The target is a DUF3887 domain-containing protein from Gilvimarinus.

Target sequence: MLRRLTATLLCLLCFHFVQAYEPSPQERQNAQATALQYIEHLNAGEYREAYDMHSELLNQRMDYERFAKSQAAFSDNSGKSLSDTLVGANWQLDPAKAPAEGFYVEYEFACEYQNVTPCEQTLVLYSELGERFSVMRHSRSYVNTQTGKRTGRFIAKPGNFSRL

Starting minibinder sequence: SNEPREYFMTVERDKKTGKFNIDVFDEDGELVLKLNLSLAEIQALLRLLGLPTEKPDDMSKEFFDGVVEIAKYFLALQNA

Co-folded model of the target and the binder:
């Protein structure tokens, strides 16, 4: 009897569903305002302002000069921003593998620049309490139509890149 | 560990040689694979997607798996 109850309890713990978090209206507004402001800073060449919106964890790995040079190079090659359209948001509270407890949201934007189409931007925001969000990750997948440069992301195992 | 992770790939044609520069970066921005391939070499990679999964004996499995991922990326580029 006791072993069956213990096994049943362990099985119930193993079957807990990870569900998408439903943000409050204020949390949604705070995060979305941060995401749009960040994109606006990048499009306007305001790289210090964008950098200051990063989480401490992100800025420990990426110094300002490298960040600004990379974003300026993208802007120089891509031309003027034409549109940024929110296409998705995925919210999580206290995700198991996250670097800190709190609120996470992954935004996906469809983007277009004079020399860039198609374009997709992914933006991950973090907040401890759901009030003030910071940027934990930003990336683009795109085609530059003038140079033919293509960039994108994919999922793979590290062992796939070992050499002979 | 060998858990799935996010990588970034860039592909650009070298105007001087006509070959393709392919760079793969990990999520920390470190270069983990760099290739310079002709169109014929890229076509050979694409054919690997339609071939049996047997790798050549003189190639490591990890390198072969990387080649397969590159070929899948190029196939997606053709359809974009």
């Amino acid at each position: 009897m006791l072993r069956r109850l213990t096994a049943t309890l362990l099985c119930l713990l193993c079957f807990h569903f990870v569900q998408a978090y439903e943000p409050s209206p204020q949390e949604r507004q705070n995060a979305q305002a941060t995401a749009l402001q960040y994109i606006e800073h990048l499009n306007a060449g305001e790289y210090r302002e964008a950098y200051d919106m990063h989480s401490e964890l992100l800025n420990q790995r990426m110094d300002y000069e490298r960040f600004a040079k990379s974003q300026a190079a993208f802007s120089d090659n891509s031309g003027k921003s034409l549109s940024d359209t929110l296409v998705g948001a995925n919210w999580q509270l206290d995700p198991a593998k996250a670097p800190a407890e709190g609120f996470y949201v992954e935004y996906e934007f469809a983007c277009e620049y004079q020399n860039v189409t198609p374009c997709e931007q992914t933006l991950v925001l973090y907040s401890e309490l759901g009030e003030r969000f910071s940027v934990m990750r930003h990336s683009r997948s795109y085609v530059n139509t003038q140079t033919g440069k293509r960039t994108g992301r994919f999922i793979a195992k590290p062992g796939n890149f070992s050499r002979l | 560990s060998n858990e799935p992770r996010e990588y970034f790939m860039t592909v650009e044609r070298d105007k001087k040689t006509g070959k393709f520069n392919i760079d793969v970066f990990d999520e920390d921005g470190e270069l983990v694979l760099k290739l310079n391939l002709s169109l014929a070499e890229i076509q050979a990679l694409l054919r690997l997607l339609g071939l049996p999964t047997e790798k050549p004996d003189d190639m490591s499995k990890e390198f072969f798996d990387g080649v397969v991922e590159i070929a899948k990326y190029f196939l997606a580029l053709q359809n974009a």

Every structure and binding outcome described here is a computed prediction, not a measurement.

Step 1. Tyr7, in the binder's first strand, forms a backbone hydrogen bond with target Phe154 and rests against Phe154, Ala156 and Phe161. Suppose Tyr7Phe were present. Would this make a poorer binder?

Result: Yes, it is predicted to be poorer, and the starting design remains the current lead. The mutant cannot be placed on the target with confidence. Only a hydroxyl group is removed, so it may matter, but there are no reliable contacts to show why.

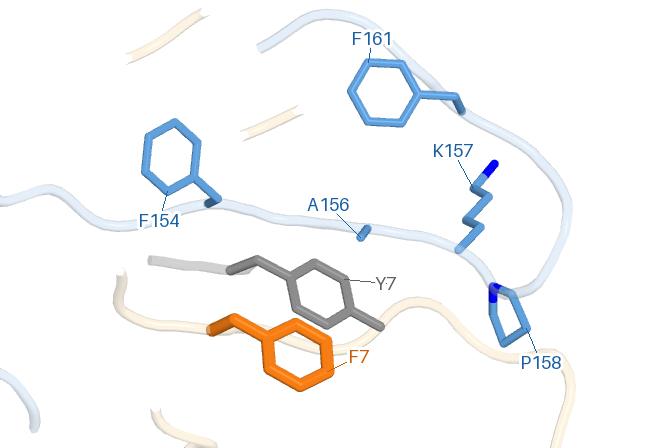
Tyr7Phe with target Phe154, Ala156, Lys157, Pro158 and Phe161, showing the old side chain in gray, the new one in orange and target residues in blue. These views use one predicted model apiece and draw its polar contacts as dashes; some don't hold up in repeat predictions, and the text doesn't count them.

Step 2. Arg5, in the same strand, pairs its backbone with target Ala156 and touches Pro158. What's the binding verdict on Arg5Gln?

Result: Indifferent, with no real change predicted, so the lead stays. Glutamine keeps both interactions, suggesting that neither needs a positive charge. The binder shifts and gives up contacts with target Arg150, Gly159 and Arg163, at no apparent net cost.

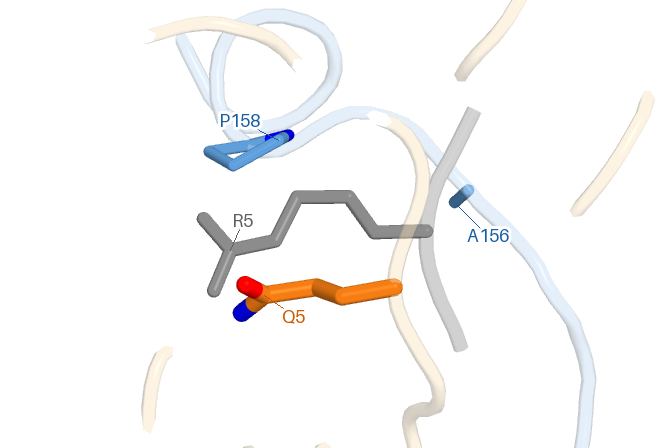
Arg5Gln with target Ala156 and Pro158.

Step 3. Leu48, in the binder's first helix, has no consistent contact with the target. How does Leu48Lys affect recognition?

Result: Predicted recognition improves greatly, and this becomes the current lead. The lysine only grazes target Leu164, but the binder settles into a different position. Its Met59 now lies against target Arg150, and its Phe64 against Arg150 and Thr151. Meanwhile, binder Asn2 lets go of target Lys157 and Gly159, and binder Tyr7 leaves Phe161. The benefit is probably indirect, arising from this repositioning, though the contacts do not reveal how lysine brings it about.

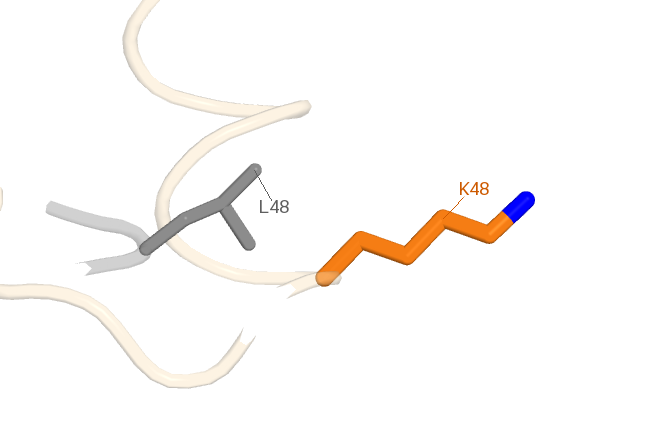
Leu48Lys, with the old binder overlaid on the new pose and no target residue near enough to draw.

Step 4. Lys61, in the binder's second helix, lightly brushes target Glu120 and Arg150. Would Lys61Asp make a poorer binder?

Result: Yes, a poorer one in the prediction, and it is set aside. Aspartate does form a salt bridge with Arg150, and other contacts appear, including a salt bridge between binder Glu3 and target Lys97. One possible cost is that a negative charge replaces a positive one near the acidic Glu120. New salt bridges do not guarantee a better design.

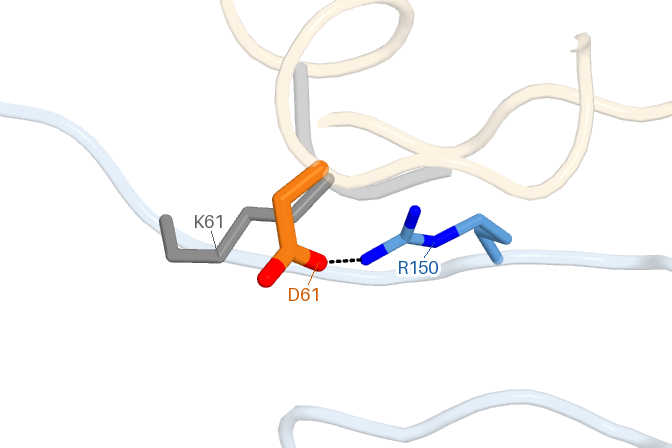
Lys61Asp with target Arg150, the old binder overlaid on the new pose.

Step 5. Phe8, in the binder's first strand, leans on target Arg153. What's the verdict on Phe8Glu?

Result: Favorable, with stronger binding predicted. The current lead now carries Leu48Lys + Phe8Glu. Glutamate keeps the contact with Arg153 and adds one with target Thr151. An acidic side chain plausibly suits these polar, positively charged neighbors better than an aromatic ring does, although no salt bridge is seen.

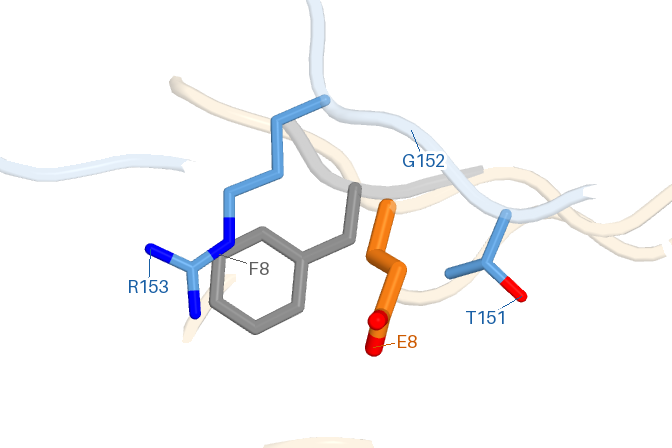
Phe8Glu with target Thr151, Gly152 and Arg153.

Step 6. In this lead, binder Lys61 lies against target Arg150. What does Lys61Tyr do to recognition?

Result: Predicted recognition suffers badly, and lysine stays. Tyrosine still touches Arg150, while binder Asn79 loses its contact with target Pro158. Merely reaching Arg150 seems insufficient. Like aspartate, tyrosine lacks a positive charge to offer target Glu120, and its rigid ring may also be harder to accommodate.

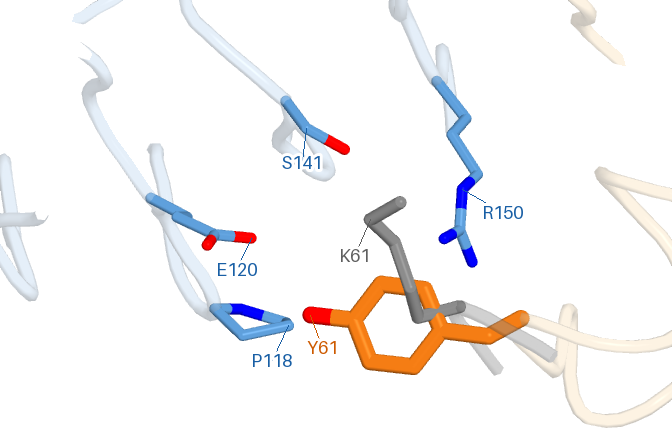
Lys61Tyr with target Pro118, Glu120, Ser141 and Arg150.

Step 7. Met9, in the binder's first strand, shares a backbone hydrogen bond with target Gly152 and sits against Phe154. Suppose Met9Leu were present. Would binding weaken?

Result: No, it is expected to be about as good as before, and the lead is unchanged. Leucine preserves both interactions, and binder Asn79 picks up a contact with target Gly159. Either hydrophobic side chain appears able to cover the Phe154 ring.

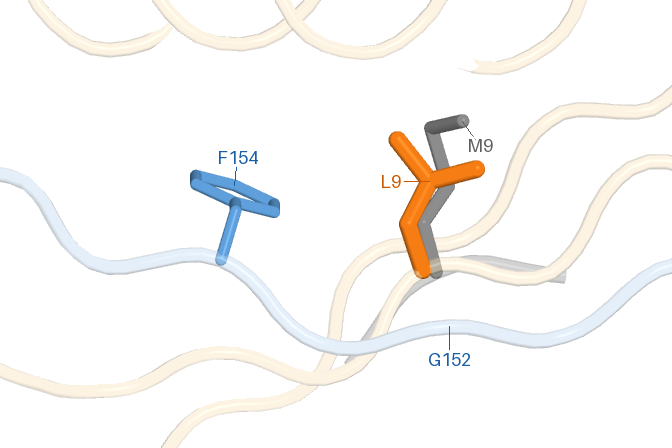
Met9Leu with target Gly152 and Phe154.

Step 8. Binder Lys61 still rests on target Arg150. What's the binding verdict on Lys61Ala?

Result: Unfavorable, with weaker binding predicted, so the mutation is dropped. Alanine hardly reaches Arg150. Since acidic, aromatic and small replacements all fare worse, lysine probably contributes something of its own, most plausibly a long, flexible chain that brings a positive charge toward target Glu120.

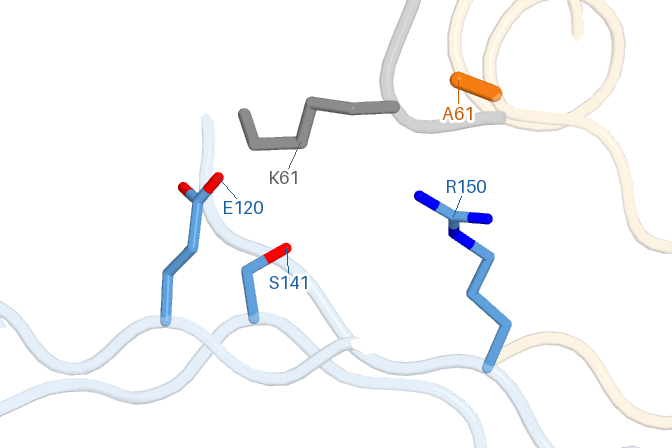
Lys61Ala with target Glu120, Ser141 and Arg150.

Step 9. Leu77, late in the binder's second helix, touched target Arg150 in the starting design but has no lasting target contact in the current lead. How does Leu77Gln affect recognition?

Result: Recognition looks essentially the same in the prediction, and the lead stays. Glutamine finds no steady partner on the target either, which likely explains why a polar residue can stand in for a hydrophobic one.

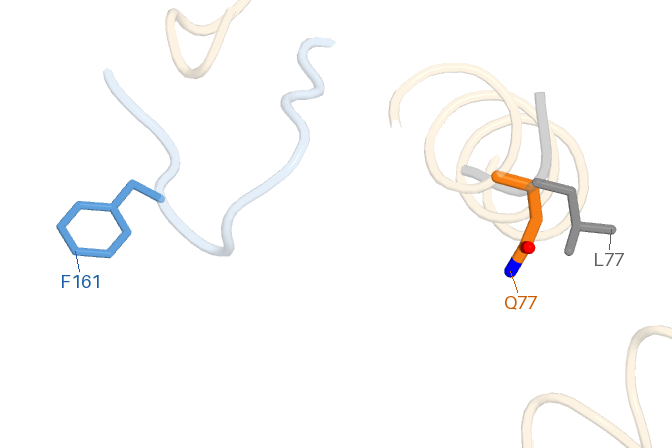
Leu77Gln with target Phe161.

Step 10. Phe64, in the binder's second helix, lies across target Arg150, Thr151 and Gly152. Would Phe64Arg make a poorer binder?

Result: Yes, a far poorer one by prediction, and it is not kept. Of those partners, the arginine retains only Arg150, and binder Asp28 loses its salt bridge with target Arg66. Gains elsewhere, with target Arg153, Phe154 and Phe161, do not compensate. Placing a bulky positive side chain against the positive Arg150 is a likely source of the penalty.

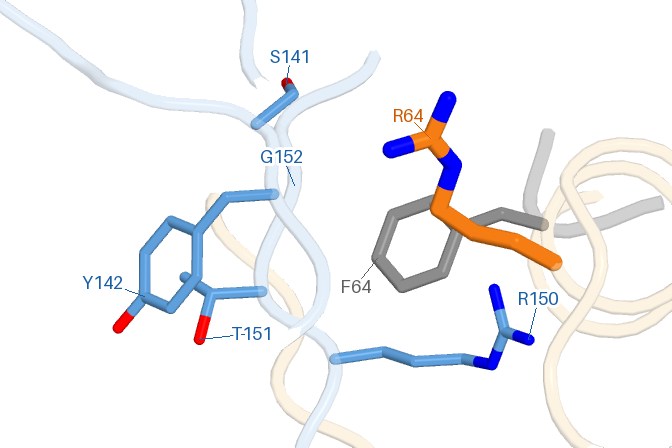
Phe64Arg with target Ser141, Tyr142, Arg150, Thr151 and Gly152.

Step 11. The lead keeps its Phe64 ring over target Arg150, Thr151 and Gly152. What's the verdict on Phe64Ala?

Result: Indifferent, with little change in predicted binding, so phenylalanine remains. Alanine also retains only Arg150, and binder Ala71 gains a contact with target Phe154. The ring thus seems dispensable, which suggests that the previous step's penalty comes from what arginine introduces.

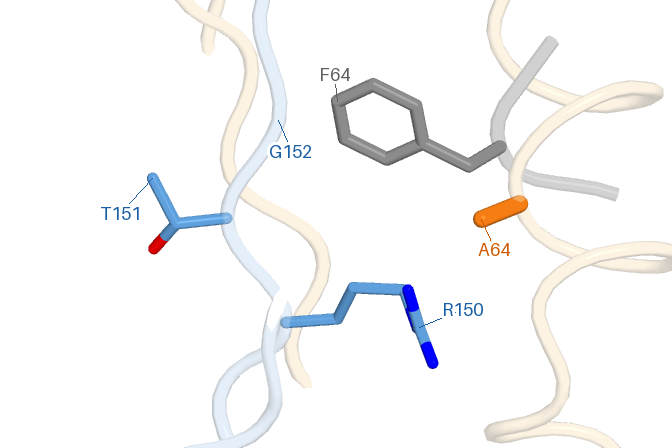
Phe64Ala with target Arg150, Thr151 and Gly152.

Step 12. Val11, in the binder's first strand, pairs with target Arg150 backbone to backbone. What does Val11Gln do to recognition?

Result: Predicted recognition is much the same, and the lead holds. Glutamine makes the same hydrogen bond. Because that bond uses main-chain atoms, the choice of side chain probably matters little to it.

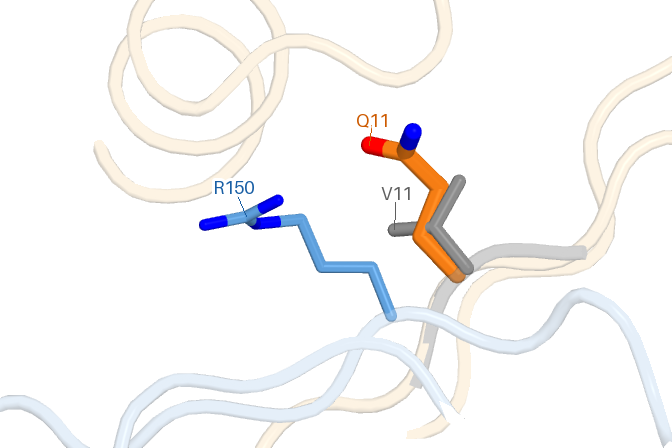
Val11Gln with target Arg150.

Step 13. Its neighbor in the strand, binder Glu12, rests against target Lys149. Suppose Glu12Val were present. Would this make a poorer binder?

Result: No, it is predicted to be a better one, and Glu12Val joins the current lead. Valine keeps the Lys149 contact, while binder Asn79 loses touch with target Pro158. The glutamate had no salt bridge to give up. Valine may fit well against the hydrocarbon part of the lysine, and its branched shape favors strands, though the contacts alone do not explain the gain.

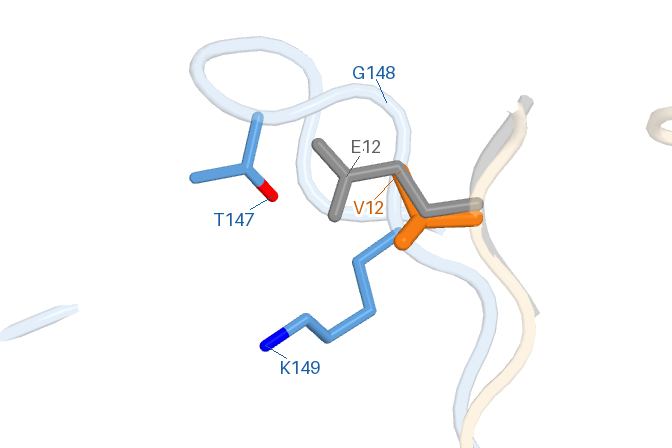
Glu12Val with target Thr147, Gly148 and Lys149.

Step 14. Glu27, in a binder loop, is linked to target Arg66 by a hydrogen bond involving the backbone. What's the binding verdict on Glu27Asp?

Result: Indifferent, as computed binding hardly moves, and glutamate is retained. Aspartate keeps the negative charge but only skims Arg66, suggesting that the hydrogen bond contributes little.

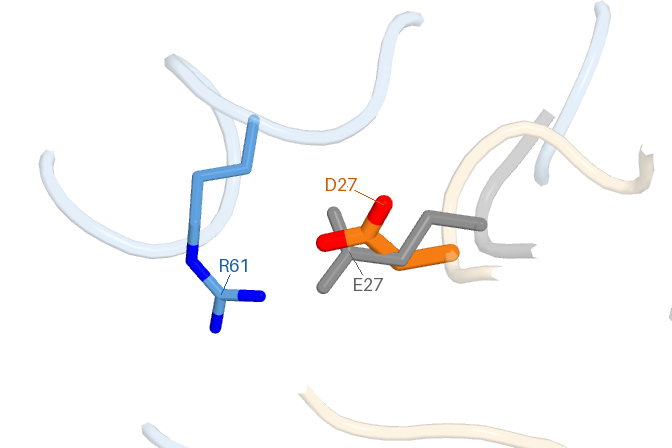
Glu27Asp with target Arg61.

Step 15. Glu6, in the binder's first strand, forms salt bridges with target Arg137 and Arg153 and nestles against Arg153 and Ile155. How does Glu6Asp affect recognition?

Result: Recognition is predicted to stay essentially the same, so the lead is unchanged. The shorter aspartate gives up the packing but keeps both salt bridges, and binder Met59 gains a contact with target Arg150. Charge appears to matter more than length here.

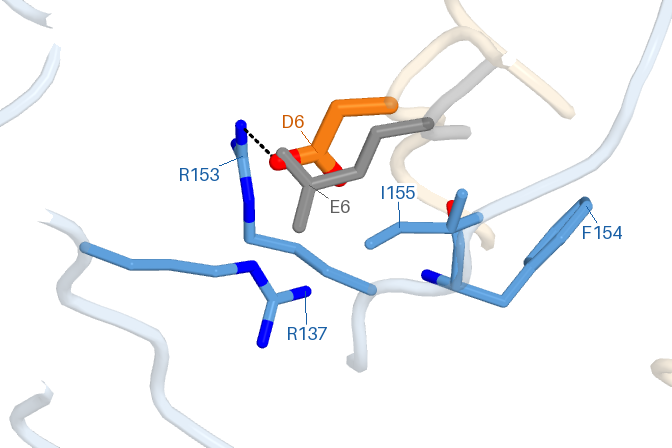
Glu6Asp with target Arg137, Arg153, Phe154 and Ile155.

The best design overall carries Phe8Glu + Glu12Val + Leu48Lys. It is predicted to bind far better than the starting design, and its interface is modelled with confidence.

Final sequence: SNEPREYEMTVVRDKKTGKFNIDVFDEDGELVLKLNLSLAEIQALLRKLGLPTEKPDDMSKEFFDGVVEIAKYFLALQNA

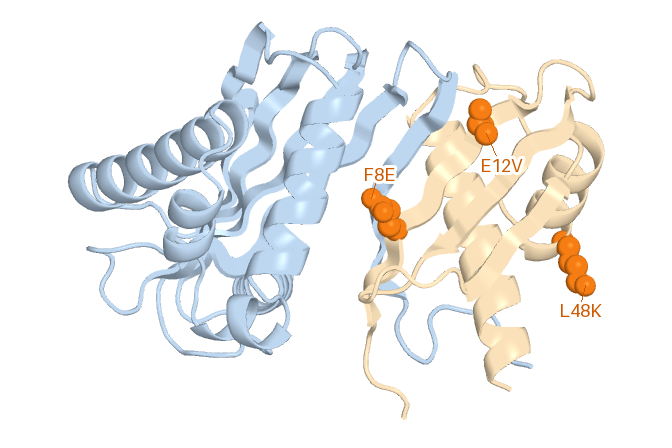
The whole final complex, with the target in pale blue, the binder in pale orange and the side chains that differ from the start as orange spheres.

What does this target want from a binder? The predictions favor a strand that runs alongside its own, with binder positions 5, 7, 9 and 11 making backbone hydrogen bonds to target Ala156, Phe154, Gly152 and Arg150. Along this binder strand, they favor tyrosine at 7, glutamate at 8 beside target Arg153, and valine at 12 against target Lys149. Either acidic residue serves at 6, facing target Arg137 and Arg153, and either methionine or leucine at 9. Positions 5 and 11 tolerate glutamine.

Binder Val24, Val68, Lys72 and Leu75 help enclose target Phe154, and the binder's Asp28 pairs with target Arg66, though none of these was varied. The predictions also favor lysine at binder position 61, near target Glu120, an uncharged phenylalanine or alanine at 64, against target Arg150, and lysine at 48, which seems to act through the binder's overall placement. They argue against phenylalanine at 7, against aspartate, tyrosine or alanine at 61, and against arginine at 64.